Mutations in a minibinder against a peptidase A2 domain-containing protein

The binder covers a surface made of a short helix, the loop that follows it, and neighbouring strands and loops of a peptidase A2 domain-containing protein from the Terrabacteria group. Prolines and other small nonpolar residues make up much of this surface, with charged side chains among them. All structures and binding effects described here are computed rather than measured, and may be mistaken.

Target sequence: MGTFRQHIEVGSSEAGPFAPVEALVDTGATYTLLPRAVVAPLGVRPREREEFILAGGRMVEREIAIVVVRLDGRTRPTVCVIDDVAPNALLGTVTLEGFGLAVDPVNRRLIPAPKYLA

Starting binder sequence: SEEEERLYEEGQEILRKLFEELGITISELIKYFLEYLEKEGIDPRKPISAEDYYNAMKYVREKVKKRR

The two are predicted to dock like this:
Amino acid sequence: MGTFRQHIEVGSSEAGPFAPVEALVDTGATYTLLPRAVVAPLGVRPREREEFILAGGRMVEREIAIVVVRLDGRTRPTVCVIDDVAPNALLGTVTLEGFGLAVDPVNRRLIPAPKYLA
Amino acid sequence: SEEEERLYEEGQEILRKLFEELGITISELIKYFLEYLEKEGIDPRKPISAEDYYNAMKYVREKVKKRR
């Protein structure tokens, strides 16, 4: 199963302004990752720092923020991790579930998914 | 602090006007913001203080006004 690109818009509040962002959809990523160079000028403020374990076991510390995403005709807040290294954004499963979306791996697109309360 | 919150709020107001009144694009915003950080020797890989954010927004505003 491969990854694919998805256009989204990102802002610090529901009132905007919103930046167009091309994100890689990655079902192996729990959290959406956004480059600091994109979110800092939008006024996104870090909320807290967390430790994460990378593939291979190395630990890193990253900041977590709340951003507003426009996707699939909807505007919703999501948790994201601010990334200082990679230039590309990742769209993670926490965000996709918040939008009620799943990945269709055959057609490499986002599709509606059932929402479960439990 | 109250001063940090005020500086963020003032920077956000400048940002809003940059889009509404001056027609800045996202690409211009990122370009001028990073330009300010470089000029001031601020590491773009680290959190930006409220004061630096506010001053960066003032810099972006001046750059946008001069491009017209």
């Amino acid at each position: 199963m491969g990854t694919f690109r998805q256009h989204i818009e990102v802002g610090s509040s529901e009132a905007g302004p919103f930046a167009p962002v091309e994100a890689l959809v990655d079902t192996g990523a729990t959290y959406t990752l956004l480059p600091r160079a994109v979110v800092a000028p939008l006024g996104v403020r870090p909320r807290e720092r967390e430790e994460f374990i990378l593939a291979g076991g190395r630990m890193v510390e990253r900041e977590i923020a709340i951003v507003v995403v426009r996707l699939d005709g909807r505007t919703r807040p999501t948790v994201c991790v601010i990334d200082d290294v990679a230039p590309n954004a990742l769209l993670g499963t926490v965000t996709l579930e918040g939008f009620g979306l799943a990945v269709d791996p055959v057609n490499r697109r986002l599709i509606p998914a059932p929402k479960y309360l439990a | 602090s109250e001063e940090e919150e005020r500086l963020y709020e003032e920077g956000q107001e400048i940002l809003r006007k940059l889009f509404e009144e001056l027609g800045i694009t996202i690409s211009e915003l990122i370009k001028y913001f990073l330009e300010y950080l470089e000029k001031e020797g601020i590491d773009p890989r680290k959190p930006i203080s409220a004061e630096d954010y506010y001053n960066a927004m003032k810099y972006v505003r001046e750059k946008v006004k001069k491009r017209r």

The binder has 68 residues and three helices. Helix 1 lies against target P17, L42 and R45, helix 2 against target A19, P20, A40 and P41, and helix 3 against target P41 and G43. The loop before helix 3 reaches target E63 and D84. Each trial mutates the binder and is compared with the working design, the best one up to that point.

Trial 1. E5F, in helix 1, lowers predicted affinity. The glutamate forms a salt bridge with target R45, whereas the phenylalanine only grazes that arginine, and binder Q12 also loses its hydrogen bond to the backbone of target L42. A neutral ring seems a poor exchange for the paired charges.

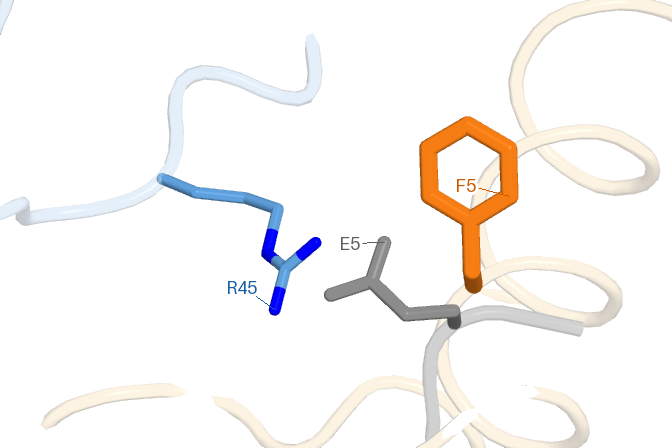
E5F is shown with target R45; in all close-ups the old side chain is gray, the new one orange and target residues blue. Only one of the repeated predictions is pictured each time, with dashes for its possible hydrogen bonds; the text goes by what most predictions agree on, which may be fewer bonds.

Trial 2. F19E gives a poorer predicted binder. F19, in helix 1, rests on target P17, a typical pairing of an aromatic ring with a proline. The mutant cannot be placed reliably on the target, plausibly because a charged side chain is ill suited to this nonpolar spot.

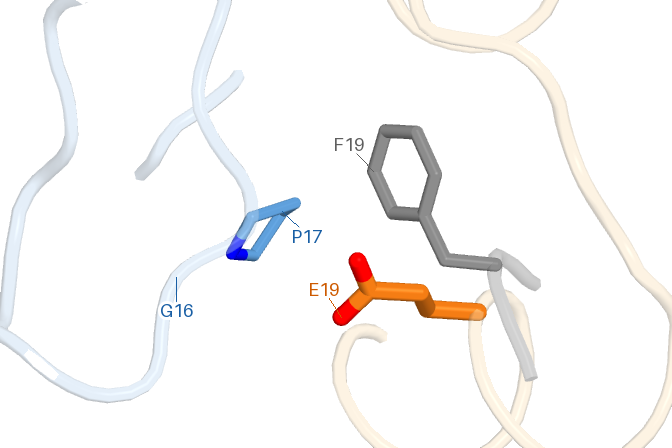
F19E is shown with target G16 and P17.

Trial 3. With M57I, in helix 3, predicted affinity is essentially unchanged. Methionine and isoleucine both lie at the fringe of target P41, so the exchange probably matters little. Binder R45 loses its packing on target D84 at no evident cost, and the mutation is not kept.

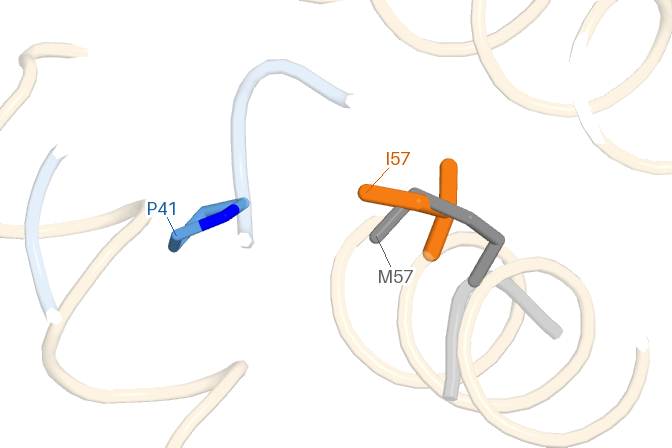
M57I is shown with target P41.

Trial 4. E5F/Y8W/F19Y/P47R is expected to reduce affinity. The mutations alter the helix 1 residues that meet target R45 and P17, along with the loop proline that lies on target E63. No dependable binding mode emerges. E5F is unfavorable alone, but the effects of the other mutations cannot be separated here.

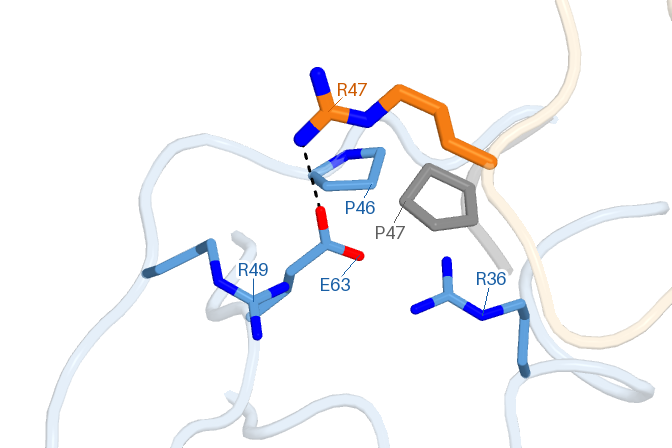
P47R is shown with target R36, P46, R49 and E63.

Trial 5. K46D, in the binder loop, leaves predicted affinity about level. Reversing the charge near target R36 could in principle create an attraction, but neither lysine nor aspartate does more than brush the arginine. The working design retains K46.

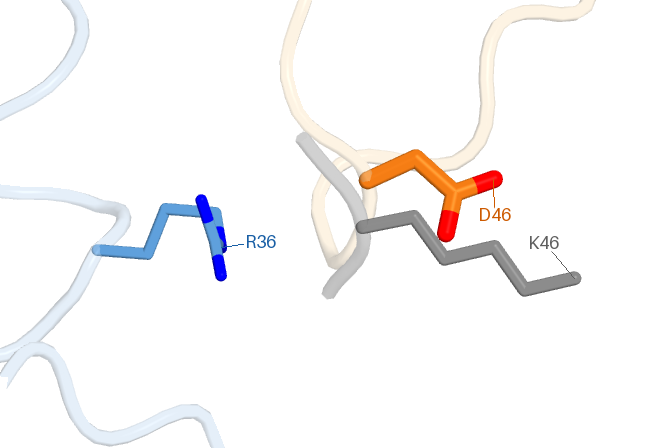
K46D is shown with target R36.

Trial 6. Predicted affinity falls with I26A, in helix 2. Isoleucine packs against target A19 and P20, while alanine reaches only A19. Binder P47 gains a contact with target R36, but this apparently does not make up for the smaller nonpolar side chain against the strand.

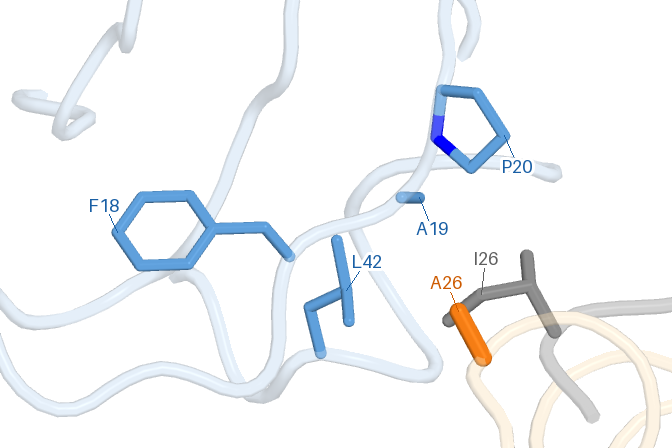
I26A is shown with target F18, A19, P20 and L42.

Trial 7. Y53F, in helix 3, makes a poorer predicted binder. Without its hydroxyl, the ring stays on target G43 but leaves P41. Elsewhere, binder Q12 loses its hydrogen bond to target L42, binder L15 leaves target P17, and binder I26 trades target P20 for F18. Binder I30 gains packing on target P41, and binder K46 a backbone hydrogen bond to target R36. The cost may come from this broad rearrangement as much as from the hydroxyl itself.

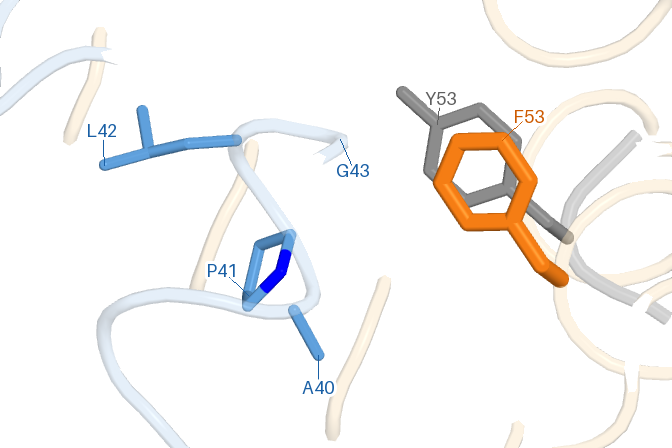
Y53F is shown with target A40, P41, L42 and G43.

Trial 8. Y8A is expected to reduce affinity. The tyrosine, in helix 1, lies against target R45, and aromatic rings are good partners for arginine side chains. With only a methyl group there, the binder's position becomes uncertain, suggesting that the ring helps to seat this helix.

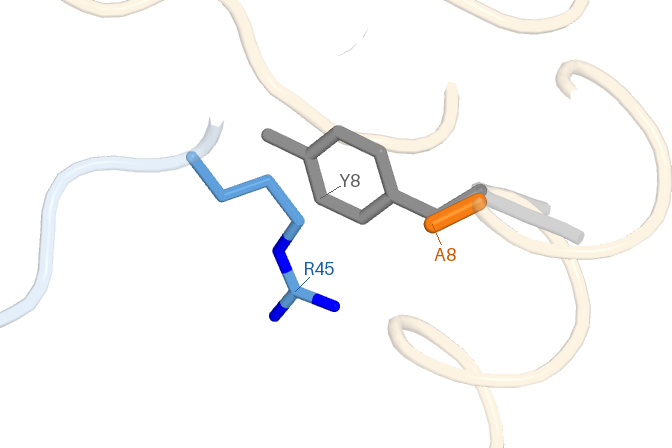
Y8A is shown with target R45.

Trial 9. For L15N/F19Y/I26P/Y53F, predicted affinity falls sharply. The original side chains cover target P17, A19, P20 and P41 to G43, and the mutant yields no trustworthy complex. Asparagine brings a polar group to a nonpolar patch and proline may distort helix 2, but no single mutation can be assigned the loss.

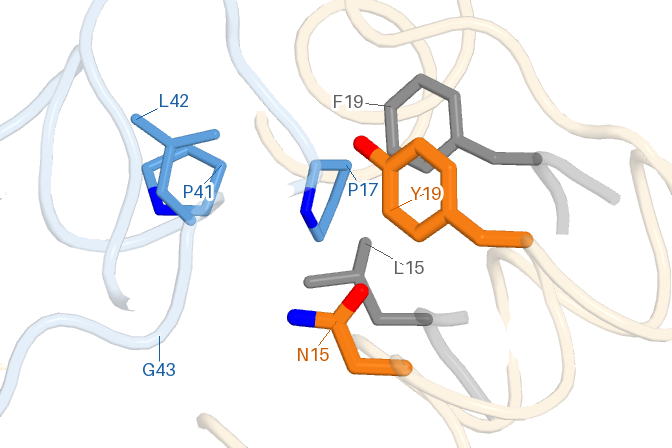
L15N and F19Y are shown with target P17, P41, L42 and G43.

Trial 10. Q12M, in helix 1, gives a better predicted binder. Glutamine hydrogen bonds to the backbone of target L42, whereas methionine packs on the adjacent G43. Glycine leaves its backbone exposed, and covering it with a flexible nonpolar side chain appears to be worth more than the hydrogen bond. Q12M enters the working design.

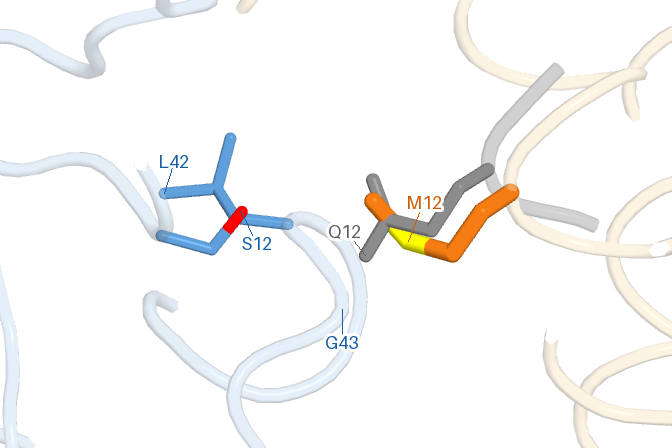
Q12M is shown with target S12, L42 and G43.

Trial 11. M57Y is expected to reduce affinity greatly. The methionine has only marginal contact with target P41, yet the tyrosine mutant has no well-defined placement. The contacts do not explain this. Since isoleucine is tolerated in trial 3, one possibility is that the larger ring crowds the interface or the binder's own helices.

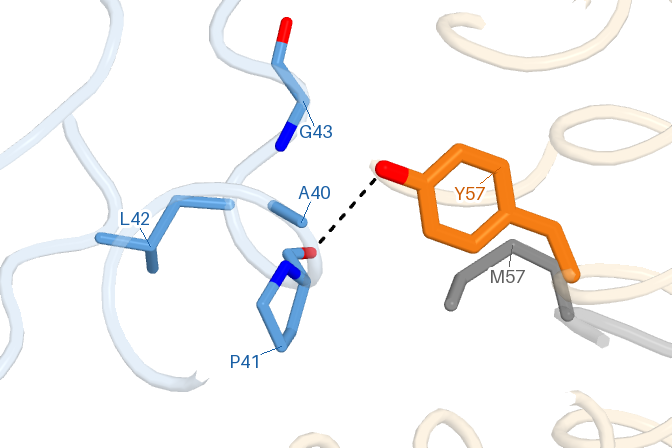
M57Y is shown with target A40, P41, L42 and G43.

Trial 12. L29A, in helix 2, produces a much poorer predicted binder. Leucine packs on target P41, while alanine makes no lasting contact with the target. Binder I30 and M57 now meet P41, but binder L15 loses target L42. The leucine probably both covers the proline and supports the surrounding packing.

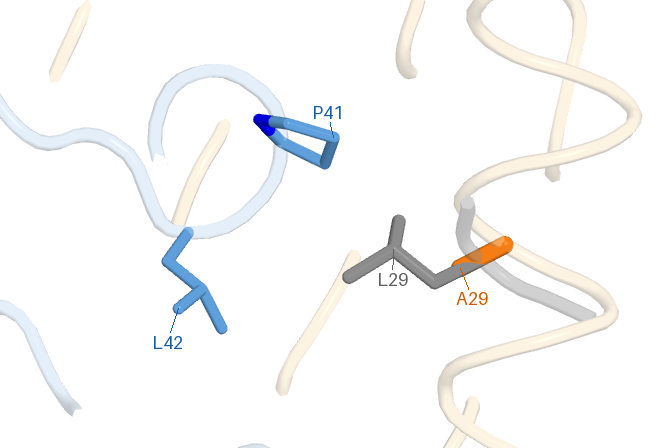
L29A is shown with target P41 and L42.

Trial 13. Predicted affinity falls with M12A. Alanine does not maintain the methionine's contact with target G43, and a hydrogen bond that binder Y53 makes to the backbone of target P41 in the working design also disappears. Taken with trial 10, this suggests that position 12 benefits from length as well as nonpolar character.

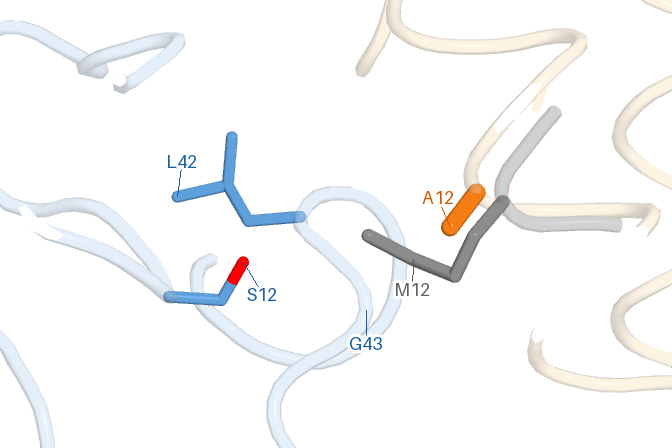
M12A is shown with target S12, L42 and G43.

Trial 14. R45Y, in the binder loop, has no appreciable effect on predicted affinity. Both arginine and tyrosine pack against target D84, so the contact does not seem to depend on a positive charge. The working design keeps its arginine.

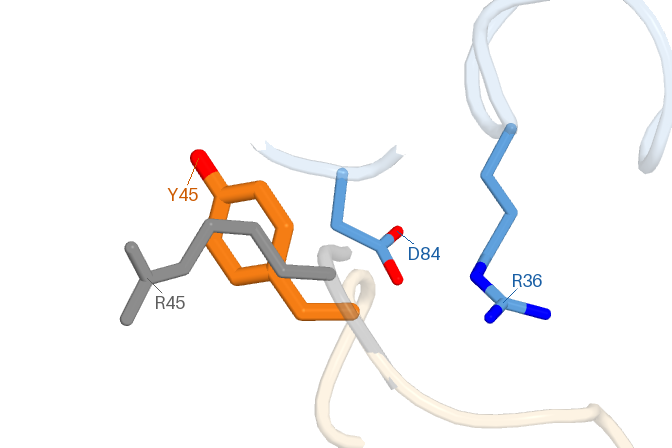
Binder R45Y is shown with target R36 and D84.

Trial 15. With I26L, predicted affinity rises substantially. Leucine keeps the contact with target A19 and exchanges P20 for L42. Binder F19 also gains target L42, and binder P47 gains target P46. Leucine is the same size as isoleucine but branches farther from the backbone, which likely lets it fit better between the target's strand and helix. I26L is carried forward.

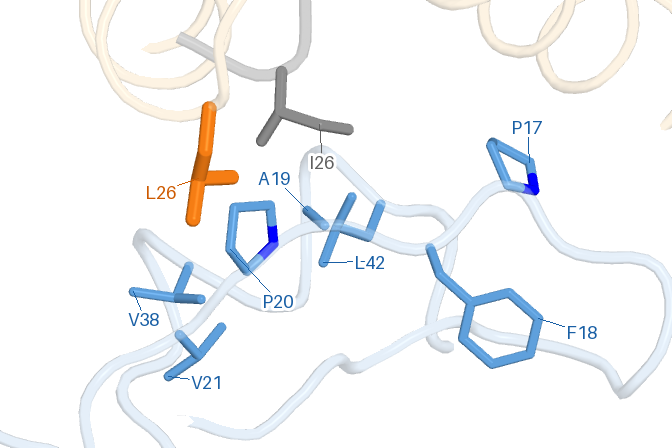
I26L is shown with target P17, F18, A19, P20, V21, V38 and L42.

Trial 16. L15W, in helix 1, is a far poorer predicted binder. Tryptophan keeps the leucine's contacts with target P17 and L42 and adds F18 and A19, while binder R16 also reaches target P17. However, binder F19 loses P17, and binder Y8 loses both its packing on target G43 and the backbone hydrogen bond it now makes there. The bulky ring appears to gain its contacts by displacing those of its neighbours.

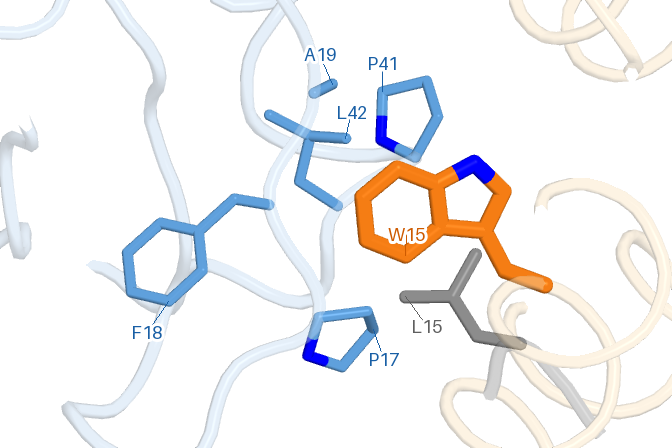
L15W is shown with target P17, F18, A19, P41 and L42.

Trial 17. Y8E causes predicted affinity to fall steeply. Glutamate forms a salt bridge with target R45 but gives up the tyrosine's packing on that residue and on G43, as well as the hydrogen bond to G43. Binder E5 loses its own salt bridge to the arginine, so the charge pair in effect only moves while the ring's contacts are lost.

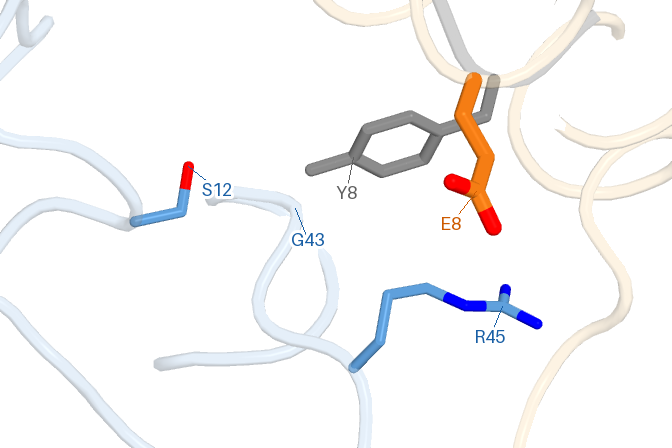
Y8E is shown with target S12, G43 and R45.

Trial 18. Y8I is expected to reduce affinity. Isoleucine still packs on target R45 but neither covers nor hydrogen bonds to G43. The salt bridge from binder E5 is lost, as is the contact of binder L26 with target L42. Alanine, glutamate and isoleucine all fall short at position 8, which points to a need for tyrosine's reach, ring and hydroxyl in some combination.

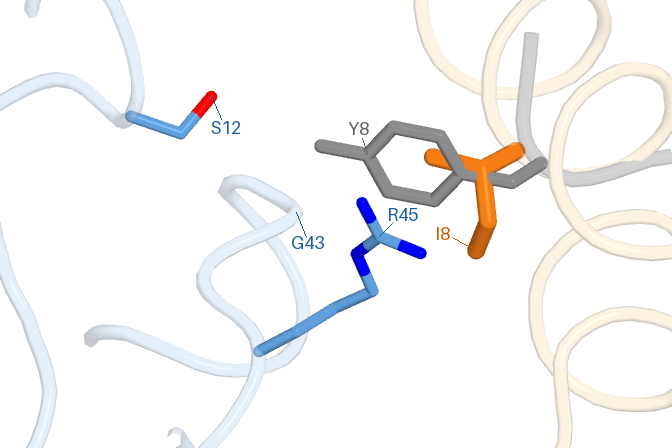
Y8I is shown with target S12, G43 and R45.

Trial 19. P47F/I48P/Y53F/R67A is expected to enhance affinity. In the loop, P47 touches target P46 and E63, whereas F47 also lies against R36, V39, A40, V44 and I82. Binder P48 comes just within reach of target A40, which I48 does not steadily contact, and position 67 in helix 3 makes no lasting target contact before or after. Binder F53 keeps target G43 but loses the packing and hydrogen bond to P41. The phenylalanine at 47, filling a largely nonpolar site, is the likeliest source of the gain, especially as Y53F alone is unfavorable in trial 7, but its effect is not isolated. All four mutations are kept.

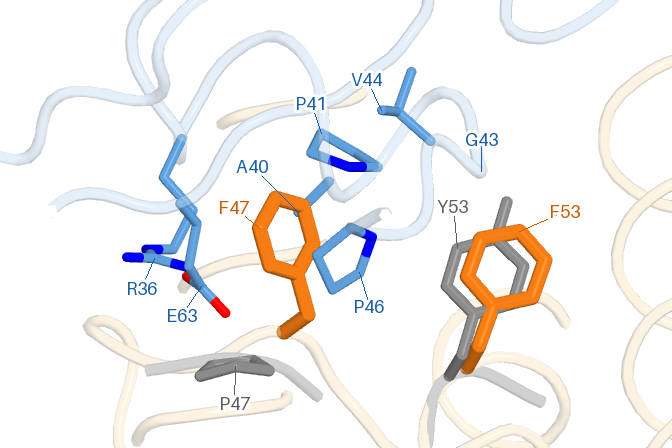
P47F and Y53F are shown with target R36, A40, P41, G43, V44, P46 and E63.

The best design overall is that of trial 19, which carries Q12M/I26L/P47F/I48P/Y53F/R67A. It is a much better predicted binder than the starting design, and its interface is modelled with confidence.

Final binder sequence: SEEEERLYEEGMEILRKLFEELGITLSELIKYFLEYLEKEGIDPRKFPSAEDFYNAMKYVREKVKKAR

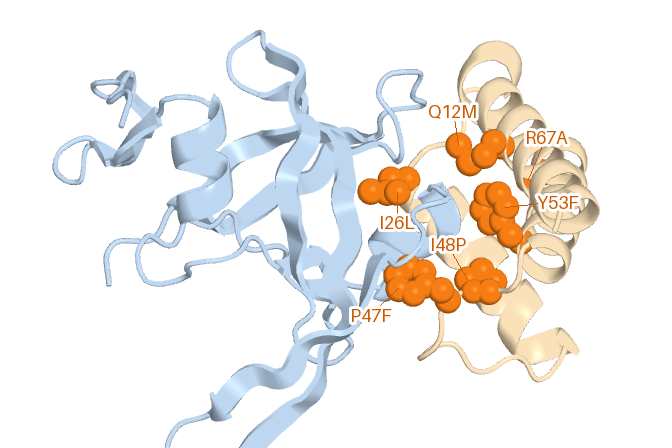
The final complex is shown with the target in pale blue, the binder in pale orange and side chains that differ from the start as orange spheres.

The predictions favor close-fitting nonpolar side chains over target P17, A19, P41 and L42: leucine at binder positions 15, 26 and 29, and phenylalanine at 19. Binder I30 and F33 extend this cover over target V38, A40 and P41, although neither is varied. At target G43 and R45, the predictions favor tyrosine at binder position 8, with glutamate at 5 supplying the salt bridge. Methionine is the best residue tried at binder position 12, though its packing on G43 is not among the final design's main contacts. Phenylalanine at binder position 47 appears to suit the site around target V39, V44 and I82, with the caveat that it is tested only alongside other mutations. Binder position 53 keeps an aromatic ring on target G43, and tyrosine is preferred in the one direct comparison.

The predictions disfavor shortening binder positions 8, 12, 26 or 29 to alanine, placing glutamate at 8 or 19, and introducing tryptophan at 15 or tyrosine at 57. Binder positions 45 and 46 tolerate the changes of charge tried. On this surface, an added contact seems to help chiefly when the packing around it is preserved.